# Reading a chorismate mutase minibinder, swap by swap

Our starting design is a helical minibinder of 81 residues, and the model cannot place it on its target with any confidence. That target is a chorismate mutase from Nocardiaceae, possibly a single domain of the protein.

Target sequence: MADFQHSTGTDAHGEIAQTHDRNPGDDLEKFRRQLDAIDATLLETVRERLLLCLQIGEWKRTSHVPMMQPSRVHVVQERARQFARQHNLSPEFFSSLYELLIAETCRLEDLVIDGPEANVENVRESVGPRSGLTR

Starting binder: SSREASERFLAELRAKYMAKDAVRAARREGHPITEEEIEAAAEEYVEKLLAGKPELTEEQRATLREQLLEIYYRAMEEVLR

Folding the sequences together gives this model.
């Protein structure tokens, strides 16, 4: 049966009056808890990825490495599409997901590289000023 | 199509940040970016993106080159604004 059961007229635990039958509300809540756990892992993994991008951005700033690495962007995007194909998932969805990740990564690296210490010569000459220095 | 939209998005993203990298390089050298430097960065942008598509015919490469240059100069114009 492909129909979704909605126990909306009962508590989250479903219809308890039928002690011999499985409660559909309990099954739905179990699925929700599984999704919540997966989502927590997903969010933490994305956070860890963004924190690493901040570290890479600082390294690029001090090492004078260009922020944009075009071949790397292509590799990451194509890897996501290939992963989707291998798992019978939408390559378009995974491509869109990685577009968001790549765009946010670039935004963070740009902020780090253009931060108050982006001008090395000005940083060395302006030992005194600690705030308000931007550009 | 969805693939075409995705490729355009990435081309625009790359153009934006490669243009910023070019401006940063000139700033590091102590001058505003020159027209010669803008053109050199445009050629680098196009060369890198075309290298990722070895399957294209010469006609397709010429068409894509024109599209990529349009994207790059629009991005540089916004960066310099």
């Amino acid at each position: 049966m492909a129909d979704f059961q909605h126990s909306t007229g009962t508590d989250a635990h479903g219809e308890i009056a039928q002690t011999h039958d499985r409660n559909p509300g309990d099954d739905l809540e179990k699925f929700r808890r599984q999704l919540d756990a997966i989502d927590a892992t997903l969010l933490e993994t994305v956070r860890e990825r963004l924190l690493l991008c901040l570290q890479i951005g600082e390294w690029k700033r001090t090492s004078h490495v260009p922020m944009m690495q075009p071949s790397r962007v292509h590799v990451v995007q194509e890897r996501a599409r290939q992963f989707a194909r291998q798992h019978n998932l939408s390559p378009e969805f995974f491509s869109s997901l990685y577009e968001l990740l790549i765009a946010e990564t670039c935004r963070l690296e740009d902020l780090v590289i253009d931060g108050p210490e982006a001008n090395v010569e000005n940083v060395r000459e302006s030992v005194g000023p600690r705030s308000g220095l931007t550009r | 199509s969805s693939r075409e939209a995705s490729e355009r998005f990435l081309a625009e993203l790359r153009a934006k940040y490669m243009a910023k990298d070019a401006v940063r390089a000139a700033r590091r050298e102590g001058h505003p970016i020159t027209e010669e430097e803008i053109e050199a960065a445009a050629e680098e942008y196009v060369e890198k993106l075309l290298a990722g598509k070895p399957e294209l015919t010469e006609e397709q490469r010429a068409t894509l080159r024109e599209q990529l240059l349009e994207i790059y100069y629009r991005a540089m114009e916004e960066v310099l604004r």

Every structure and outcome here is a computer prediction of binding, not a measurement. Each candidate makes one swap in the binder and is compared with the parent sequence, the best design up to that point.

## 1. What does L10Y do in the first helix?

Result: L10Y is disfavored by the calculation. Neither the leucine nor the tyrosine version has a reliable pose, so contacts cannot explain the difference. Leucine stays.

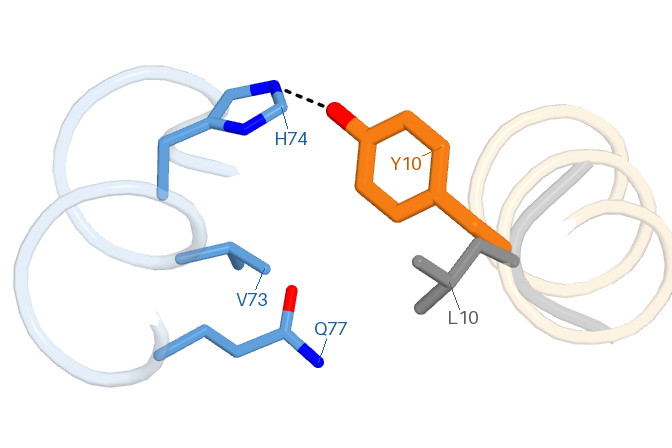
L10Y in an overlay of the two designs, with the old side chain gray, the new one orange, and target V73, H74 and Q77 blue. Throughout, dashed lines are the polar contacts of just the one model drawn; the text follows the consensus of the predictions, so the two can differ.

## 2. What about reversing a charge with R24E?

Result: R24E underperforms in silico. This first-helix position turns from positive to negative, but the binder's placement remains uncertain and no particular contact can be blamed.

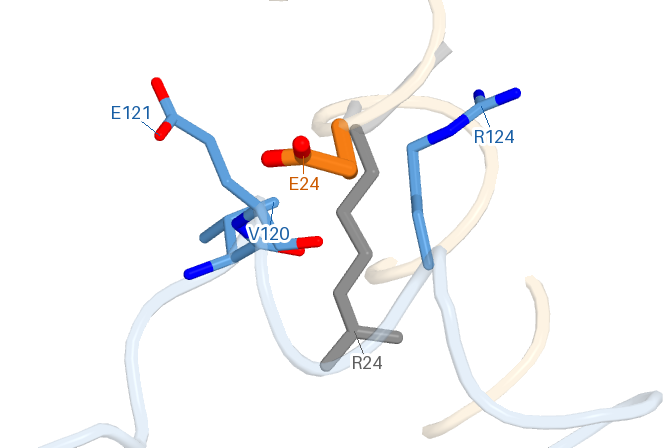
R24E in an overlay, with target V120, E121 and R124.

## 3. How does R14N fare?

Result: R14N is predicted to strengthen binding greatly. The binder now takes a definite pose, with N14 on its first helix resting against target P70. A short, neutral side chain may fit where a long, charged one could not, though there is no reliable earlier pose to compare. This becomes the parent sequence.

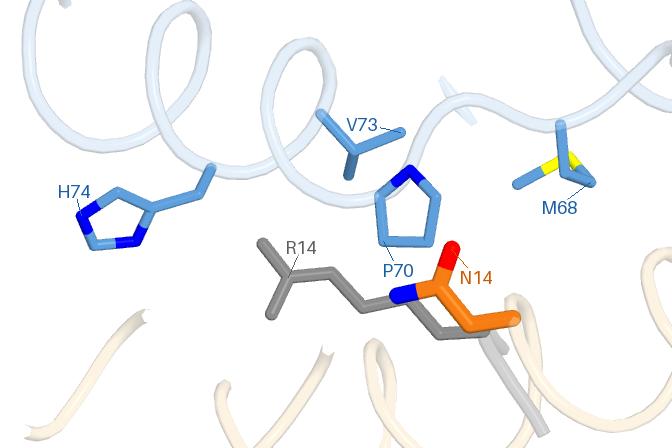
R14N with target M68, P70, V73 and H74.

## 4. Can lysine stand in for arginine in R28K?

Result: The model finds R28K less likely to bind. Both side chains lie against H64, in a target loop, and hydrogen-bond to it, so the contacts leave the drop unexplained. Arginine stays.

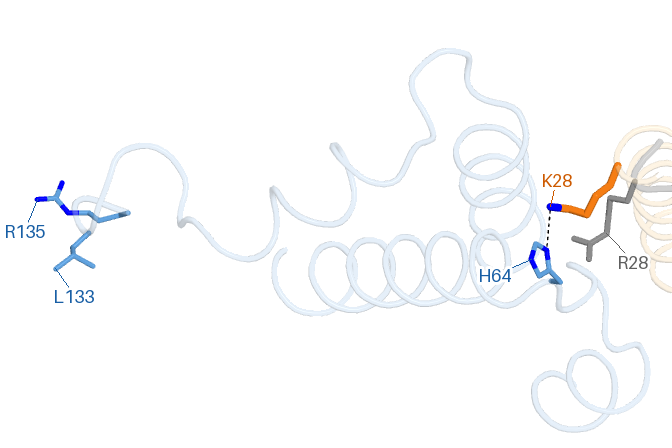
R28K with target H64, L133 and R135.

## 5. What happens with R3E?

Result: R3E leaves predicted binding about level. Binder R3 forms a salt bridge with target E78 but also sits near the positive R81 and R85. Glutamate makes no lasting contact, so attraction and repulsion may disappear together. The parent sequence is kept.

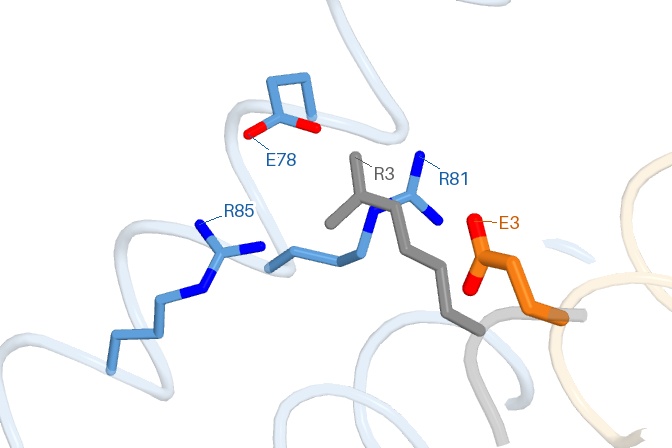
R3E with target E78, R81 and R85.

## 6. Does removing a charge with E29Q matter?

Result: The calculation hardly distinguishes E29Q from the parent sequence, which stays. Neither residue engages the target consistently. Elsewhere, binder R3 loses its salt bridge to target E78, another hint that this pairing is dispensable.

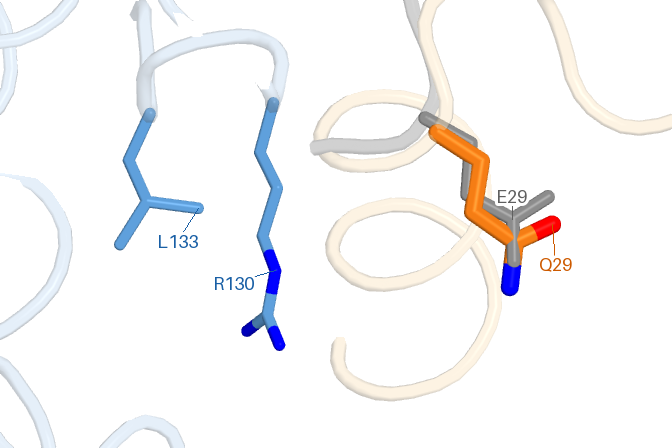
E29Q with target R130 and L133.

## 7. What does an aromatic ring do in R28W?

Result: R28W performs about the same in silico and is not adopted. Tryptophan still leans on target H64 but loses the hydrogen bond, while binder F9 gains contact with target A103. Since lysine keeps that bond and fares worse, the bond alone does not seem to decide this position.

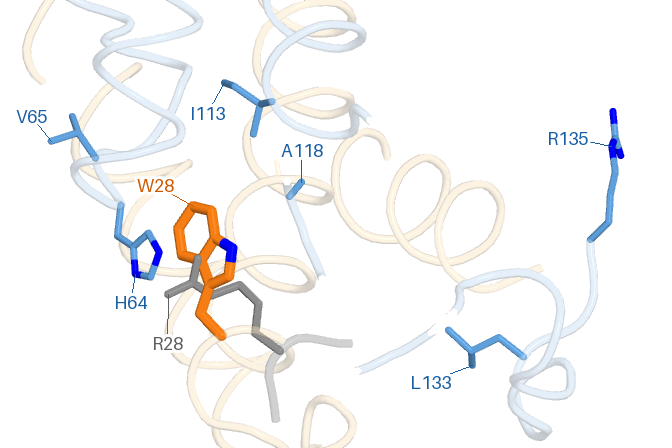
R28W with target H64, V65, I113, A118, L133 and R135.

## 8. What does an extra methylene do in D21E?

Result: D21E is predicted to weaken binding sharply. Binder D21, on the first helix, nestles against target P66 and M67 and hydrogen-bonds to the backbone of M67 and M68. With glutamate, the model can no longer settle on a pose. The charge is unchanged, so the longer reach probably spoils the fit to this loop.

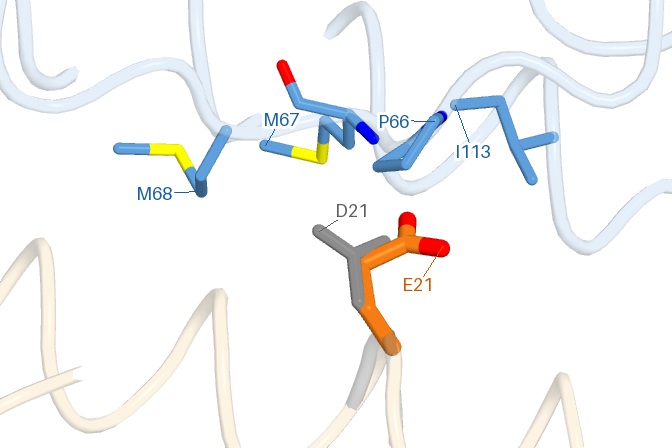
D21E in an overlay, with target P66, M67, M68 and I113.

## 9. What about G52L in the second helix?

Result: The calculation favors G52L. Glycine only grazes target H74, whereas leucine sits against both S71 and H74. The added nonpolar surface plausibly fills a gap, and leucine generally suits a helix better. Although binder L10 loses contact with target Q77, the swap joins R14N in the parent sequence.

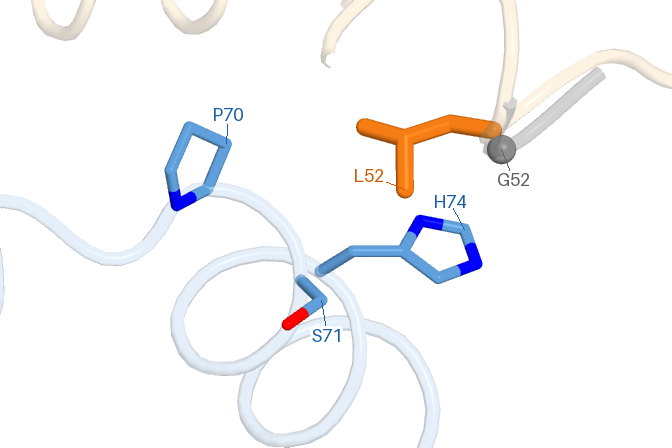
G52L with target P70, S71 and H74.

## 10. How does R24Y compare?

Result: By the model, R24Y is far less likely to bind. Binder R24 forms salt bridges with target D110 and D114 and lies along I113. Tyrosine touches target R61 and D114 and hydrogen-bonds to D114, but offers no positive charge.

Other contacts shift too. Binder K16, Y17 and K20 gain polar links to target D110, E109 and D114, respectively, while Y17 and K20 lose their packing against D110, and M18 leaves target M68. The gains apparently cannot replace an arginine at this acidic patch, so R24 stays.

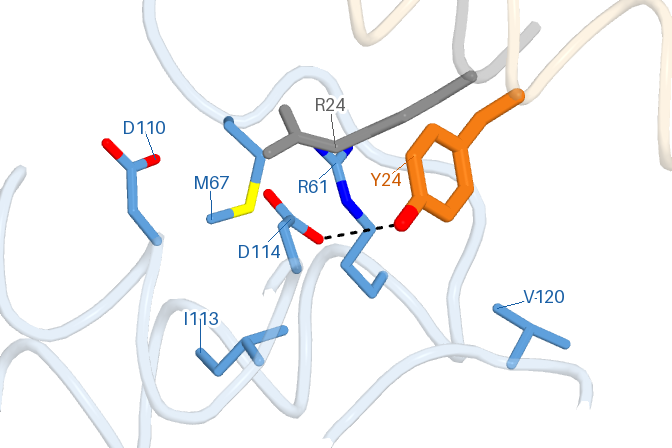
R24Y with target R61, M67, D110, I113, D114 and V120.

## 11. What changes with R27H?

Result: Predicted binding changes little with R27H. Arginine only brushes target D114 and histidine has no stable partner, so there seems little to lose. Binder L10 and L13 pick up contacts with target Q77 and I102, respectively, without a net benefit. The parent sequence stands.

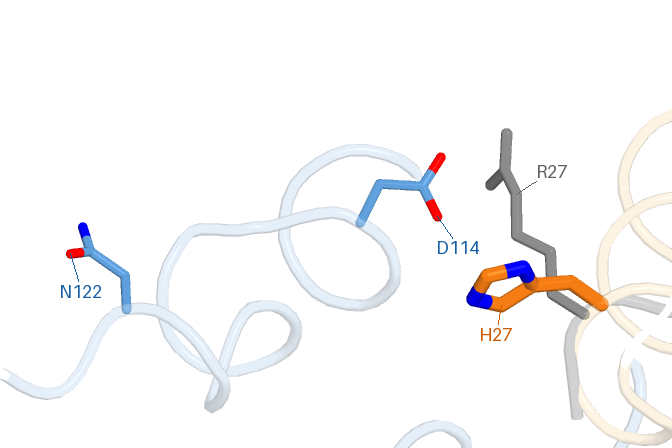
R27H with target D114 and N122.

## 12. What about an amide for an acid in D21N?

Result: D21N is heavily disfavored by the calculation. Asparagine still touches target P66 but loses the packing against M67 and the backbone hydrogen bonds to M67 and M68. Binder M18 also slips off target M68.

Aspartate accepts hydrogen bonds through both side-chain oxygens, and asparagine replaces one with a donor. Together with D21E, this suggests the loop needs both the short length and the carboxylate. D21 stays.

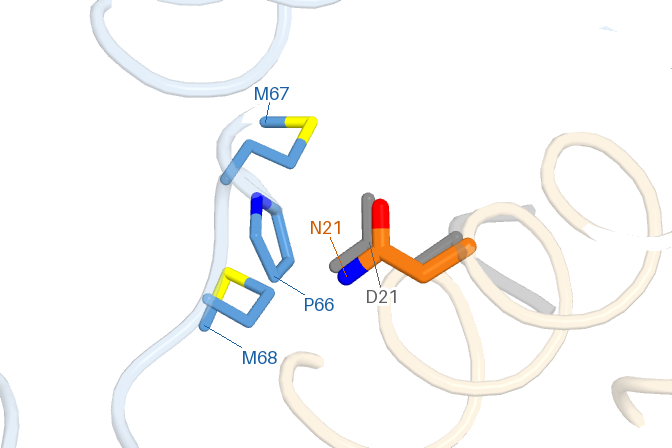
D21N with target P66, M67 and M68.

## 13. What does L10Y do alongside R14N + G52L?

Result: This time L10Y outperforms the parent sequence in silico and is carried forward. Leucine touches only target V73, while the broader tyrosine ring spreads across V73, Q77, E99 and I102.

The same swap was disfavored in candidate 1. A likely reading is that the ring pays off only once the binder is seated, though these candidates do not separate the roles of R14N and G52L in that.

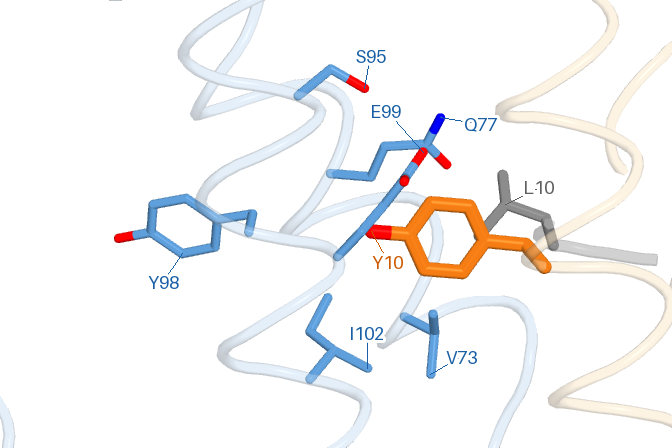
L10Y with target V73, Q77, S95, Y98, E99 and I102.

## 14. Does dropping a hydroxyl with S2A matter?

Result: The calculation is essentially indifferent to S2A. At the start of the first helix, serine and alanine both just skim target E92, so the hydroxyl appears to add little. Serine stays.

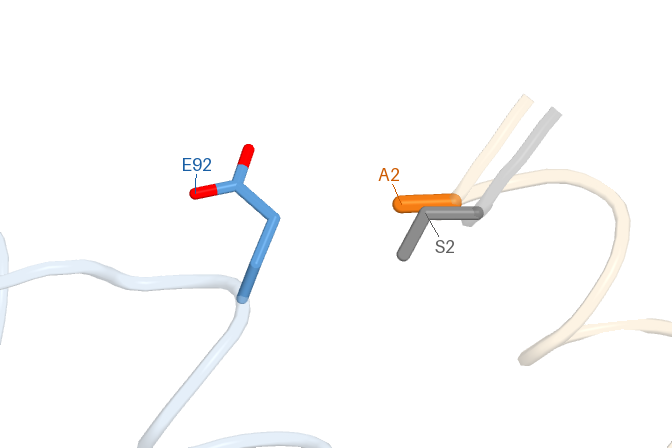
S2A with target E92.

## 15. What about S1N at the N-terminus?

Result: By the model, S1N is about as likely to bind as the parent sequence, which is kept. Neither residue at this loop position holds any contact with the target.

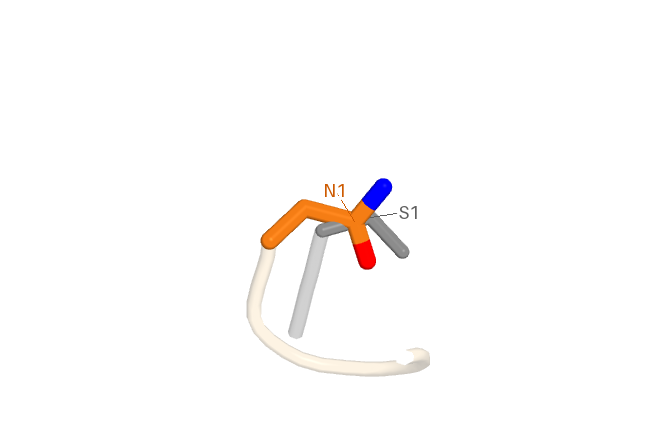
S1N, with no target residue near enough to draw.

## 16. Can arginine stand in for lysine in K20R?

Result: K20R underperforms by a wide margin in silico. Arginine keeps the salt bridges to target D110 and D114 but loses lysine's close packing against D110. Farther along the first helix, binder S6 loses its hydrogen bond to target S95, and R3 parts from target E78 and R85. The bulkier group may nudge the whole helix out of place. Lysine stays.

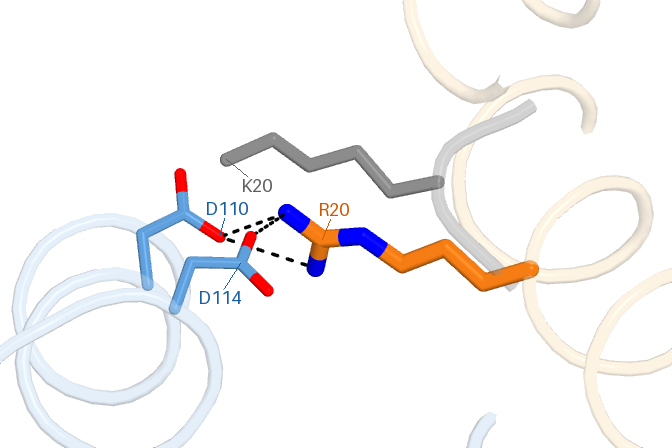
K20R with target D110 and D114.

## What this target wants from a binder

The best design carries R14N + G52L + L10Y. It has a confidently modelled interface and is predicted to bind far better than the start.

Final binder: SSREASERFYAELNAKYMAKDAVRAARREGHPITEEEIEAAAEEYVEKLLALKPELTEEQRATLREQLLEIYYRAMEEVLR

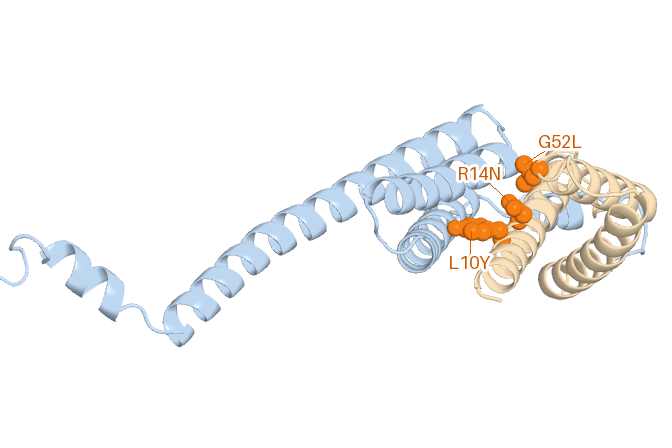
The final complex, with the target pale blue, the binder pale orange, and side chains that differ from the start as orange spheres.

The predictions favor a first helix with aspartate at binder position 21, bonding to the backbone of target M67 and M68. Beside it, they favor lysine at 20 and arginine at 24, facing the acidic D110 and D114.

They also favor close packing: a compact asparagine at binder 14 against target P70, leucine at 52 against S71 and H74, and, once the binder is seated, tyrosine at 10 across V73, Q77, E99 and I102. Binder S6, F9, L13, Y17, M18, K48 and L49 also make contact but were never swapped.

Binder positions 1, 2, 3, 27 and 29 tolerate the swaps tried, although R27 was tested before it showed the salt bridge to target E121 seen in the final model. Position 28 accepts arginine or tryptophan beside target H64.

The predictions argue against glutamate or tyrosine at 24, and against assuming that a similar side chain is a safe one. R28K loses ground, and D21E, D21N and K20R are among the costliest swaps in the calculation.